Client: The target is a bacterial CobQ/CobB/MinD/ParA nucleotide binding domain-containing protein: MQSARVTIFAGHYGSGKTSVAVNYALWLKKSHKKVTIADLDIVNPYFRTKDSAQVLKRSGIKLISSDYANSNVDIPAVPGEINAIFDERDAYAVIDVGGDDRGAYALGRYYEQLHRTDAAAYIVVNMYRPLSRDAEATIKIKYEIEAAARIKFSGIINNSNLGNATTASDVMNSLPYAEQISERTGLPIVMTTVQRSLAAELASNIQNIFPIDLEEYEWQK

The starting nanobody, numbered sequentially, is: EVQLVESGGGLVQPGGSLRLSCAASGVTYDDYAMGWFRQAPGKGREFVATHITYNGIGRTNYADSVKGRFTISRDNAGNSVYLQMNSLRAEDTAVYYCLFMADISGFVPVNDRYWGQGTQVTVSS

The two are predicted to dock like this:
């Protein structure tokens, strides 16, 4: 799988997009000297960023966060450092778009820069979250994010899970849901993320497996 | 490139035992999985057992139908995986395939999974 220079992960609140974004950045770092992750989760930037900050620091991944650039808790500013992502052509970047429309609108201000960049955007979906539990609801969310962020998704990441309680059967039961979204949108399923302990068990059933370490599902945002 | 050589299949009576072996060569990864799948005639390939090594920690997993009867083990020095099959039943009759799944620390497409050619296990009185 050939990675774009800039990869955007977006999805509804609770989709697990931040966990996917962090694991993807770690994977990129294995092949690329310069990797940056930009955290545009404006609503809960401290909680998500701090949970992953030590892993990122130990791995040499640069973190751009609104909380780093601004102490105003009412309306966190998008870091000006984001422009370096688009200008630094020898670096790879991952953009984690927040779970509400404010993060998506913040990204939308960079439409011109994104359009001139080798970029891909993926929608992260999770059948086991109430607001995205069927394909119709998820497709509505897809269009809302695309409009707000002024992007077009190029693929689907099926991150359907119940955290550490996820079974192989739970993953298999999510495949028709992801396939229905894929058929109705015309987007390919680029990855199915699975708890690492399940990856080999699913090897004959799932084409593009991305093993990750999942946190407790119900407390992630 | 990773290559897999399976052995140990054969004909056995119900209640008997067999030990399958799978030797992997060309392995350059610290984090990988090995395991066994099986395919009975007219059925899809089904999971039997896996051994995963990640960050120096090994984990095993078993299909419910074989728990307590089958044991997977790994020879750390030789990158070989073994399946000890005890209390064999007619329903265990299948071609058994070794799986190698490279670099489970990140994205694993279909082409980074390696399958052996299979070894036949037949349980018949």
């Amino acid at each position: 799988m050939q990675s774009a220079r800039v990869t955007i992960f977006a999805g509804h609140y609770g989709s697990g997009k931040t966990s996917v974004a962090v694991n993807y950045a770690l994977w990129l770092k294995k092949s690329h000297k310069k990797v940056t992750i930009a955290d545009l989760d404006i609503v809960n930037p401290y909680f998500r960023t701090k949970d992953s900050a030590q892993v990122l620091k130990r791995s040499g991944i640069k973190l751009i966060s609104s909380d780093y650039a601004n102490s105003n808790v009412d309306i966190p500013a998008v870091p000006g450092e984001i422009n370096a992502i688009f200008d630094e052509r020898d670096a790879y970047a991952v953009i984690d778009v927040g779970g509400d429309d404010r993060g998506a609108y913040a990204l939308g201000r960079y439409y011109e820069q994104l359009h001139r960049t080798d970029a891909a955007a993926y929608i992260v979906v999770n059948m086991y979250r109430p607001l995205s539990r069927d394909a119709e609801a998820t497709i509505k969310i897809k269009y809302e994010i695309e409009a707000a962020a002024r992007i077009k998704f190029s693929g689907i990441i099926n991150n359907s899970n119940l955290g550490n309680a996820t079974t192989a059967s739970d993953v298999m039961n999510s495949l028709p849901y992801a396939e229905q979204i894929s058929e109705r949108t015309g987007l390919p399923i680029v990855m199915t993320t699975v708890q690492r302990s399940l990856a080999a068990e699913l090897a004959s059933n799932i084409q593009n497996i991305f093993p990750i370490d999942l946190e407790e599902y119900e407390w992630q945002k | 490139e990773v290559q897999l050589v399976e052995s140990g299949g054969g004909l056995v009576q119900p209640g008997g035992s067999l030990r399958l072996s799978c030797a992997a060569s060309g392995v350059t990864y610290d984090d990988y999985a090995m395991g066994w799948f099986r395919q009975a005639p007219g059925k899809g390939r089904e999971f039997v057992a896996t051994h995963i090594t990640y960050n120096g920690i090994g984990r095993t997993n078993y299909a419910d139908s074989v728990k307590g009867r089958f044991t997977i083990s790994r020879d750390n020095a030789g990158n070989s995986v073994y399946l000890q099959m005890n209390s064999l039943r007619a329903e265990d009759t299948a071609v058994y395939y070794c799986l190698f799944m490279a670099d489970i620390s990140g994205f694993v497409p279909v082409n980074d999974r390696y399958w052996g050619q299979g070894t036949q296990v037949t349980v018949s009185s």

Consultant: Every structure and binding outcome here is computed rather than measured.

Client: Does Y54N with G106K enhance binding?

Consultant: No, predicted binding drops. In the binder's CDR2, Asn54 still touches target Arg196 but lacks the tyrosine's hydrogen bond. In CDR3, Lys106 only grazes the target, and Asp103 loses its salt bridge to target Lys30. Either edit could be responsible.

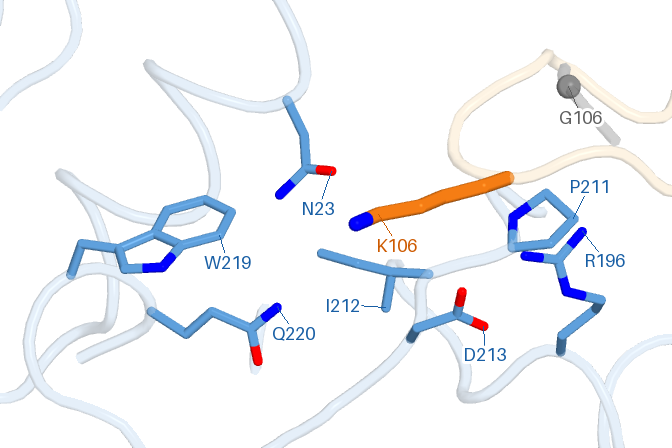
G106K near target Arg196 and Pro211, with the old side chain gray, the new one orange and target residues blue. The close-ups each come from a single predicted structure, whose polar contacts are dashed; some don't hold up in repeat predictions, and the text doesn't count them.

Client: What is the expected outcome of Y54D with F107L?

Consultant: Likely greatly impaired relative to the reference, still the starting design. Asp54 hardly reaches target Arg196. At CDR3 position 107, leucine keeps target Trp27 and Met191 and picks up Tyr24, but loses Met1, Asn208 and Phe210. The binder's Val108 also loses its backbone hydrogen bond to target Ile209.

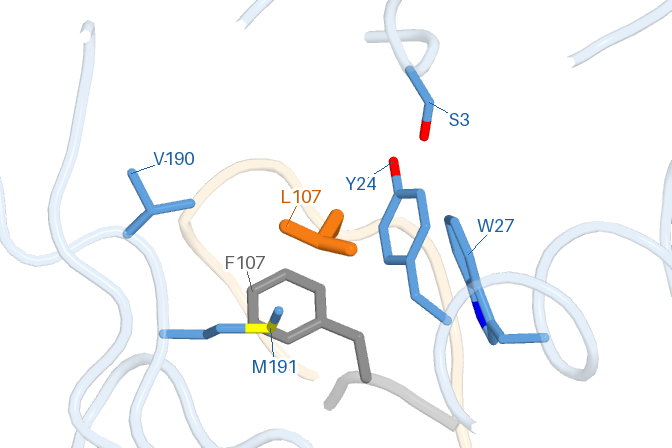
F107L with target Tyr24, Trp27 and Met191.

Client: Is F107L alone a weaker or stronger partner?

Consultant: Stronger, the prediction suggests, so it becomes the reference. Leucine fills the same largely hydrophobic pocket as phenylalanine, against target Met1, Trp27, Met191, Asn208 and Phe210, and perhaps fits more easily. Binder Asp31 replaces Asp103 in the salt bridge to target Lys30. The previous setback therefore seems due to Y54D or the pairing.

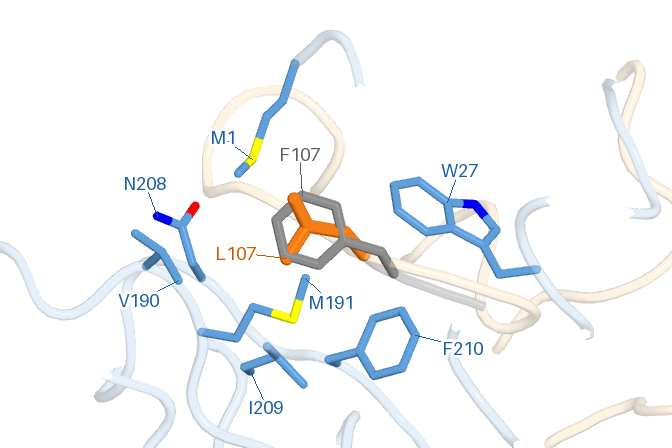
F107L among target Met1, Trp27, Met191 and Phe210.

Client: Give me a call on G106D: keep, cut, or indifferent?

Consultant: Cut; predicted binding worsens sharply. Aspartate gains a salt bridge to target Lys30, but neighbouring Leu107 loses target Met1 and Asn208, and binder Val110 loses its backbone bond to target Gln207. Glycine, which made little contact, may be what lets the loop settle.

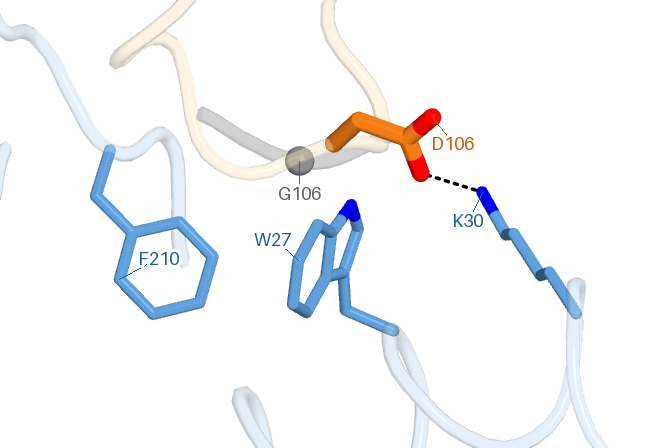
G106D beside target Trp27, Lys30 and Phe210.

Client: Does I57R with A102P enhance binding?

Consultant: Yes, in the prediction, and both are carried forward. Neither CDR2 position 57 nor CDR3 position 102 holds a steady target contact before or after, so the contacts don't explain the gain. Proline might stiffen the loop, but neither edit can be credited alone.

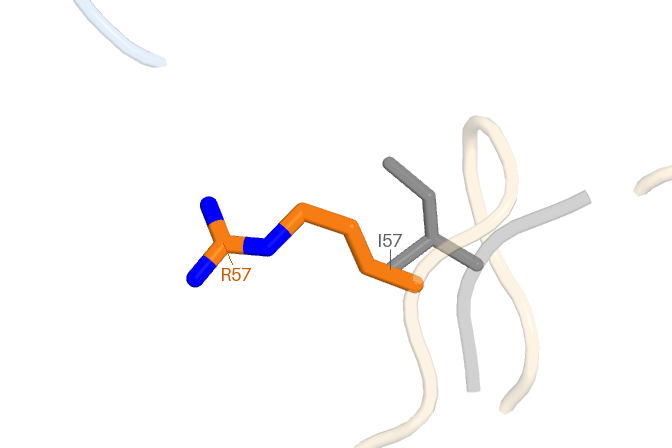
I57R, with no target residue near enough to draw.

Client: Report the expected outcome of Y54M with R113W.

Consultant: Likely far poorer than the reference, with no reliable binding pose. In the reference, Tyr54 lies against target Arg196 and hydrogen-bonds to Asp213, while CDR3's Arg113 bonds to the backbone of target Ala203, Ile206 and Gln207. Neither replacement is suited to reproducing those bonds.

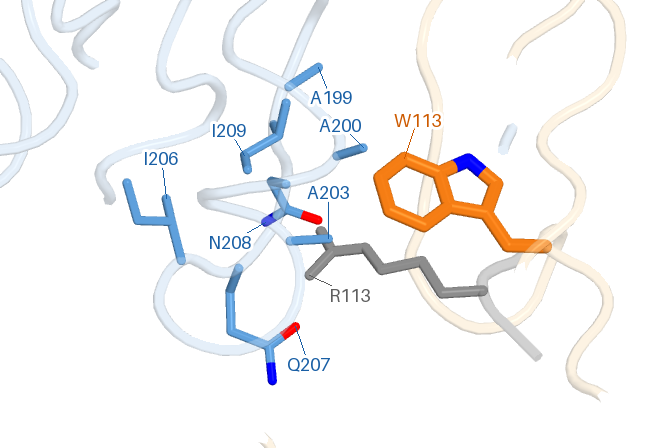
R113W near target Ala203, Ile206 and Gln207.

Client: Is R113S a weaker or stronger partner?

Consultant: Much weaker, it appears, and again the model cannot place the binder with confidence. This single edit shows how much depends on Arg113. Serine is presumably too short to reach the three target backbone groups that arginine ties together.

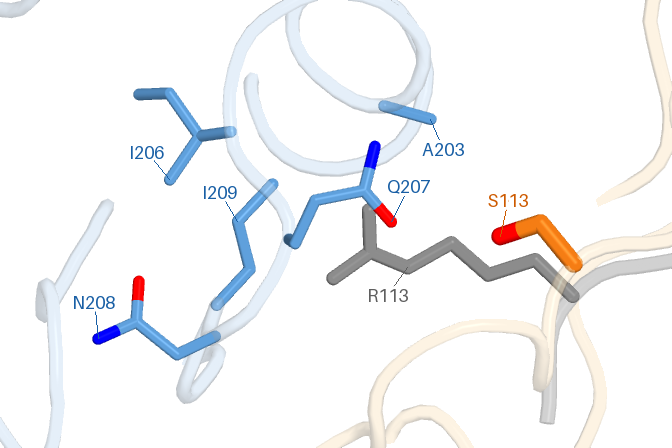
R113S with target Ala203, Ile206 and Gln207.

Client: Your call on L99Q with G106R?

Consultant: Cut; predicted binding falls steeply, and no dependable pose emerges. CDR3's Leu99 rested on target Ala200 and Ala203, a nonpolar surface that glutamine probably suits less well. Arginine at 106 may crowd the loop near target Trp27 and Phe210. Their effects can't be separated.

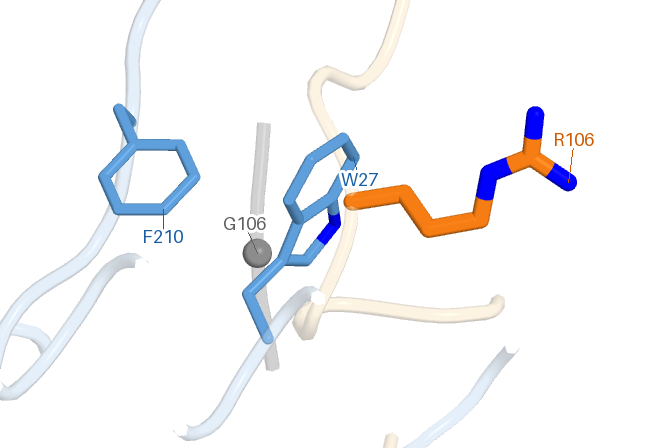
G106R near target Trp27 and Phe210.

Client: Does Y54F with L107K enhance binding?

Consultant: No, it greatly reduces predicted binding. Phe54 stays against target Arg196 but has no hydroxyl to bond with Asp213. Lys107 gives up the pocket and merely brushes target Trp27, plausibly because burying a charge there is costly. Binder Val108 loses its backbone bond as well.

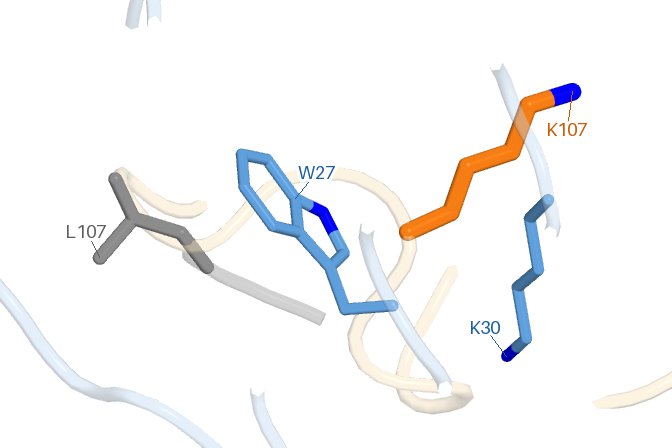
L107K near target Trp27 and Lys30.

Client: What do you expect from I104Y with D112N?

Consultant: Likely improved, so both join the reference. CDR3's Ile104 lay against target Arg196 and bonded to it through backbone. Tyr104 hydrogen-bonds to the backbone of target Arg196 and Ala200, and rests on Ala200 and Pro211. Binder Ile52 and Tyr54 also gain contact with target Trp219. Position 112 has no steady contact either way, making tyrosine the likelier contributor, though that is unproven.

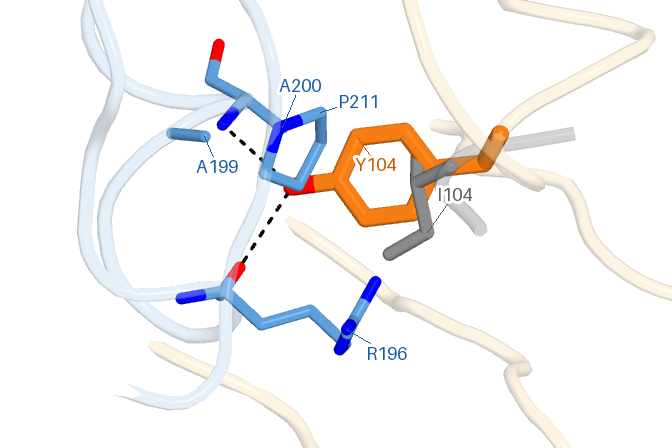
I104Y among target Arg196, Ala200 and Pro211.

Client: Is A33Q with G106S a weaker or stronger partner?

Consultant: Far weaker, by prediction. In CDR1, Ala33 only skimmed target Ala200, whereas Gln33 bonds to the backbone of target Arg196. However, the binder shifts, and its Ile52 loses target Ala200 and Trp219. Ser106 makes little contact. Even a small side chain may disturb this loop, though Gln33 could equally cause the shift.

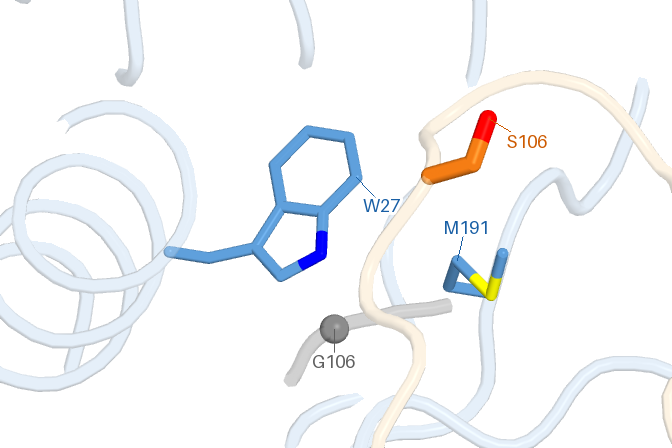
G106S near target Trp27 and Met191.

Client: Keep or cut I52N with L107K?

Consultant: Cut; modelled binding is much worse. CDR2's Ile52 sat against target Ser197, Ala200 and Trp219, while polar Asn52 makes only glancing contacts. Lys107 again fails to fill the pocket. The pose moves, and binder Asp31 loses its salt bridge. Both edits remove hydrophobic packing, which probably explains the decline.

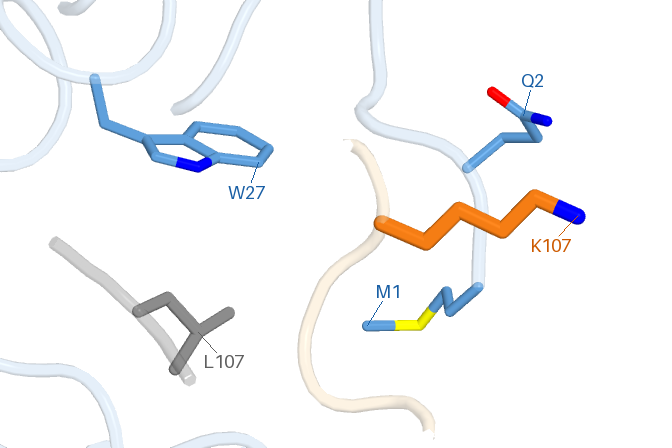
L107K near target Met1, Gln2 and Trp27.

Client: Does P109S enhance binding?

Consultant: No, predicted binding declines. Either residue at this CDR3 position just brushes target Gln207 and Asn208, so direct contacts don't explain it. Farther away, binder Ile52 and Tyr54 lose target Trp219. Proline may brace the stretch between binder Val108 and Val110, which both bond to the target's backbone.

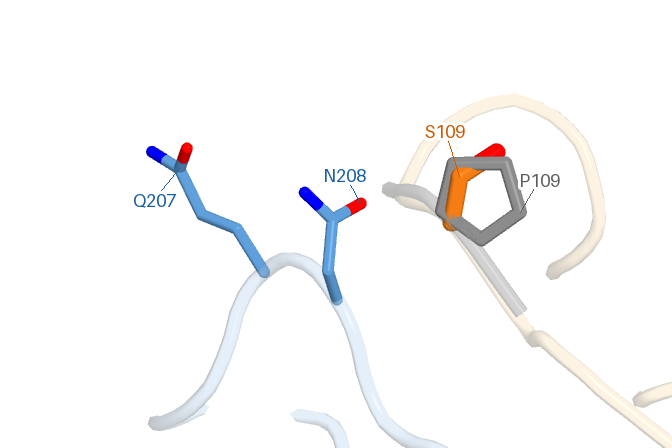
P109S beside target Gln207 and Asn208.

Client: Report the expected outcome of D31E with R113K.

Consultant: Likely severely impaired, although both charges are preserved. CDR1's Glu31 loses the salt bridge aspartate made with target Lys30. Lys113 still bonds to the same three target backbone positions, but leans on Ala203 instead of Ile209. Side-chain shape seems to matter beyond charge, at one site or both.

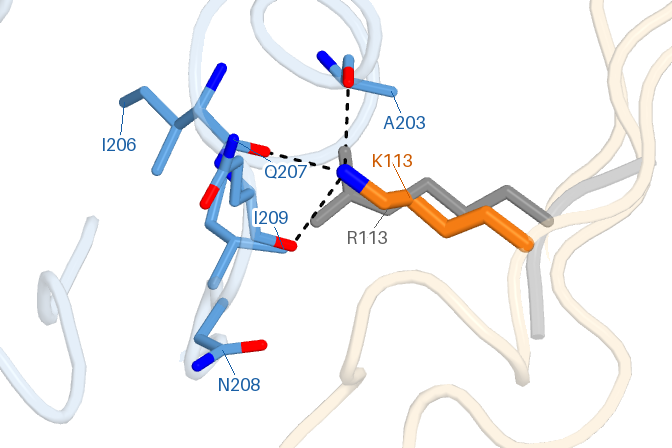
R113K with target Ala203, Ile206, Gln207 and Ile209.

Client: Is D31N with Y54W a weaker or stronger partner?

Consultant: Weaker, the model suggests. Neutral Asn31 cannot form the salt bridge and has no steady contact. Trp54 keeps target Arg196 but loses the tyrosine's contacts with Lys30 and Trp219, and binder Asn55 loses its hydrogen bonds to those two. The missing charge, the bulkier ring or both may be responsible.

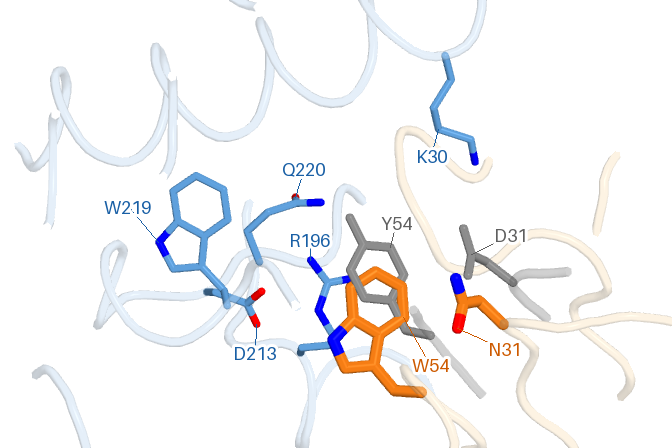
Y54W and D31N near target Lys30, Arg196 and Trp219.

Client: And your call on I52Q with R113W?

Consultant: Cut; predicted binding worsens greatly, leaving no trustworthy pose. Glutamine puts a polar group where Ile52 met target Ala200 and Trp219, and tryptophan cannot mimic Arg113's fan of hydrogen bonds. The earlier R113S result suggests that losing arginine could be enough.

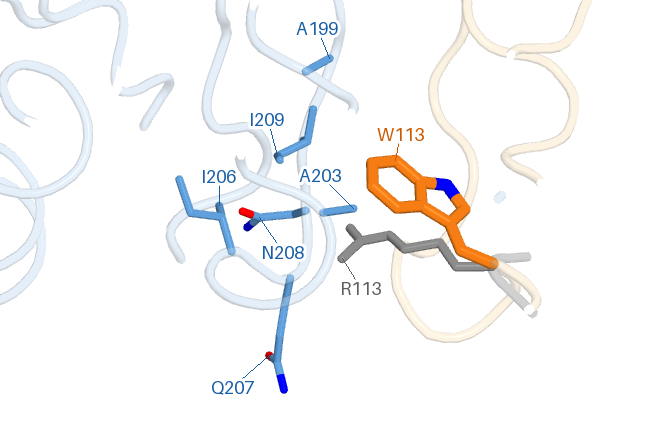
R113W near target Ala203, Gln207 and Ile209.

Client: Which design comes out best?

Consultant: The reference from the I104Y and D112N step, which also carries F107L, I57R and A102P. It is predicted to bind far better than the start, with a confidently modelled interface: EVQLVESGGGLVQPGGSLRLSCAASGVTYDDYAMGWFRQAPGKGREFVATHITYNGRGRTNYADSVKGRFTISRDNAGNSVYLQMNSLRAEDTAVYYCLFMPDYSGLVPVNNRYWGQGTQVTVSS

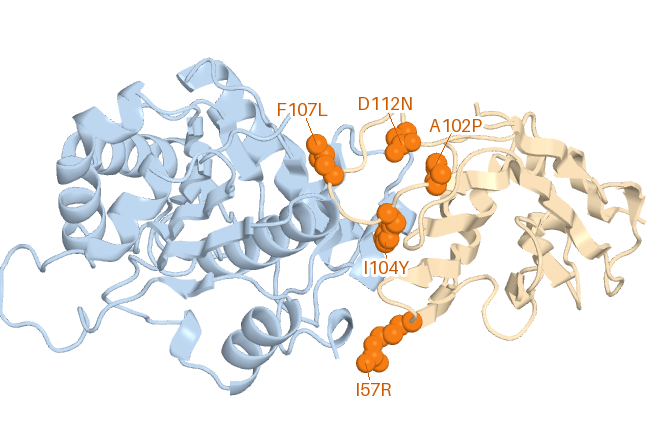
The final complex, with the target pale blue, the binder pale orange and side chains that differ from the start as orange spheres.

Client: What does this target want from a binder?

Consultant: The predictions favor a CDR3 anchored by a hydrophobic side chain at 107, leucine over phenylalanine, in the pocket around target Trp27, Met191 and Phe210, and by arginine at 113, bonding to the backbone of target Ala203, Ile206 and Gln207. Binder Val108 and Val110 add backbone bonds, probably helped by Gly106 and Pro109 shaping the loop.

With less certainty, since these positions changed only in pairs, they favor Tyr104 and Leu99 along the target's alanine-rich helix, Ile52 and Tyr54 against target Trp219, and Asp31 opposite target Lys30.

They argue against a charge at 107, a side chain at 106, replacing Arg113 or Pro109, and polar substitutes at 52 or 99. A new salt bridge or hydrogen bond is not predicted to pay off when established contacts are lost with it.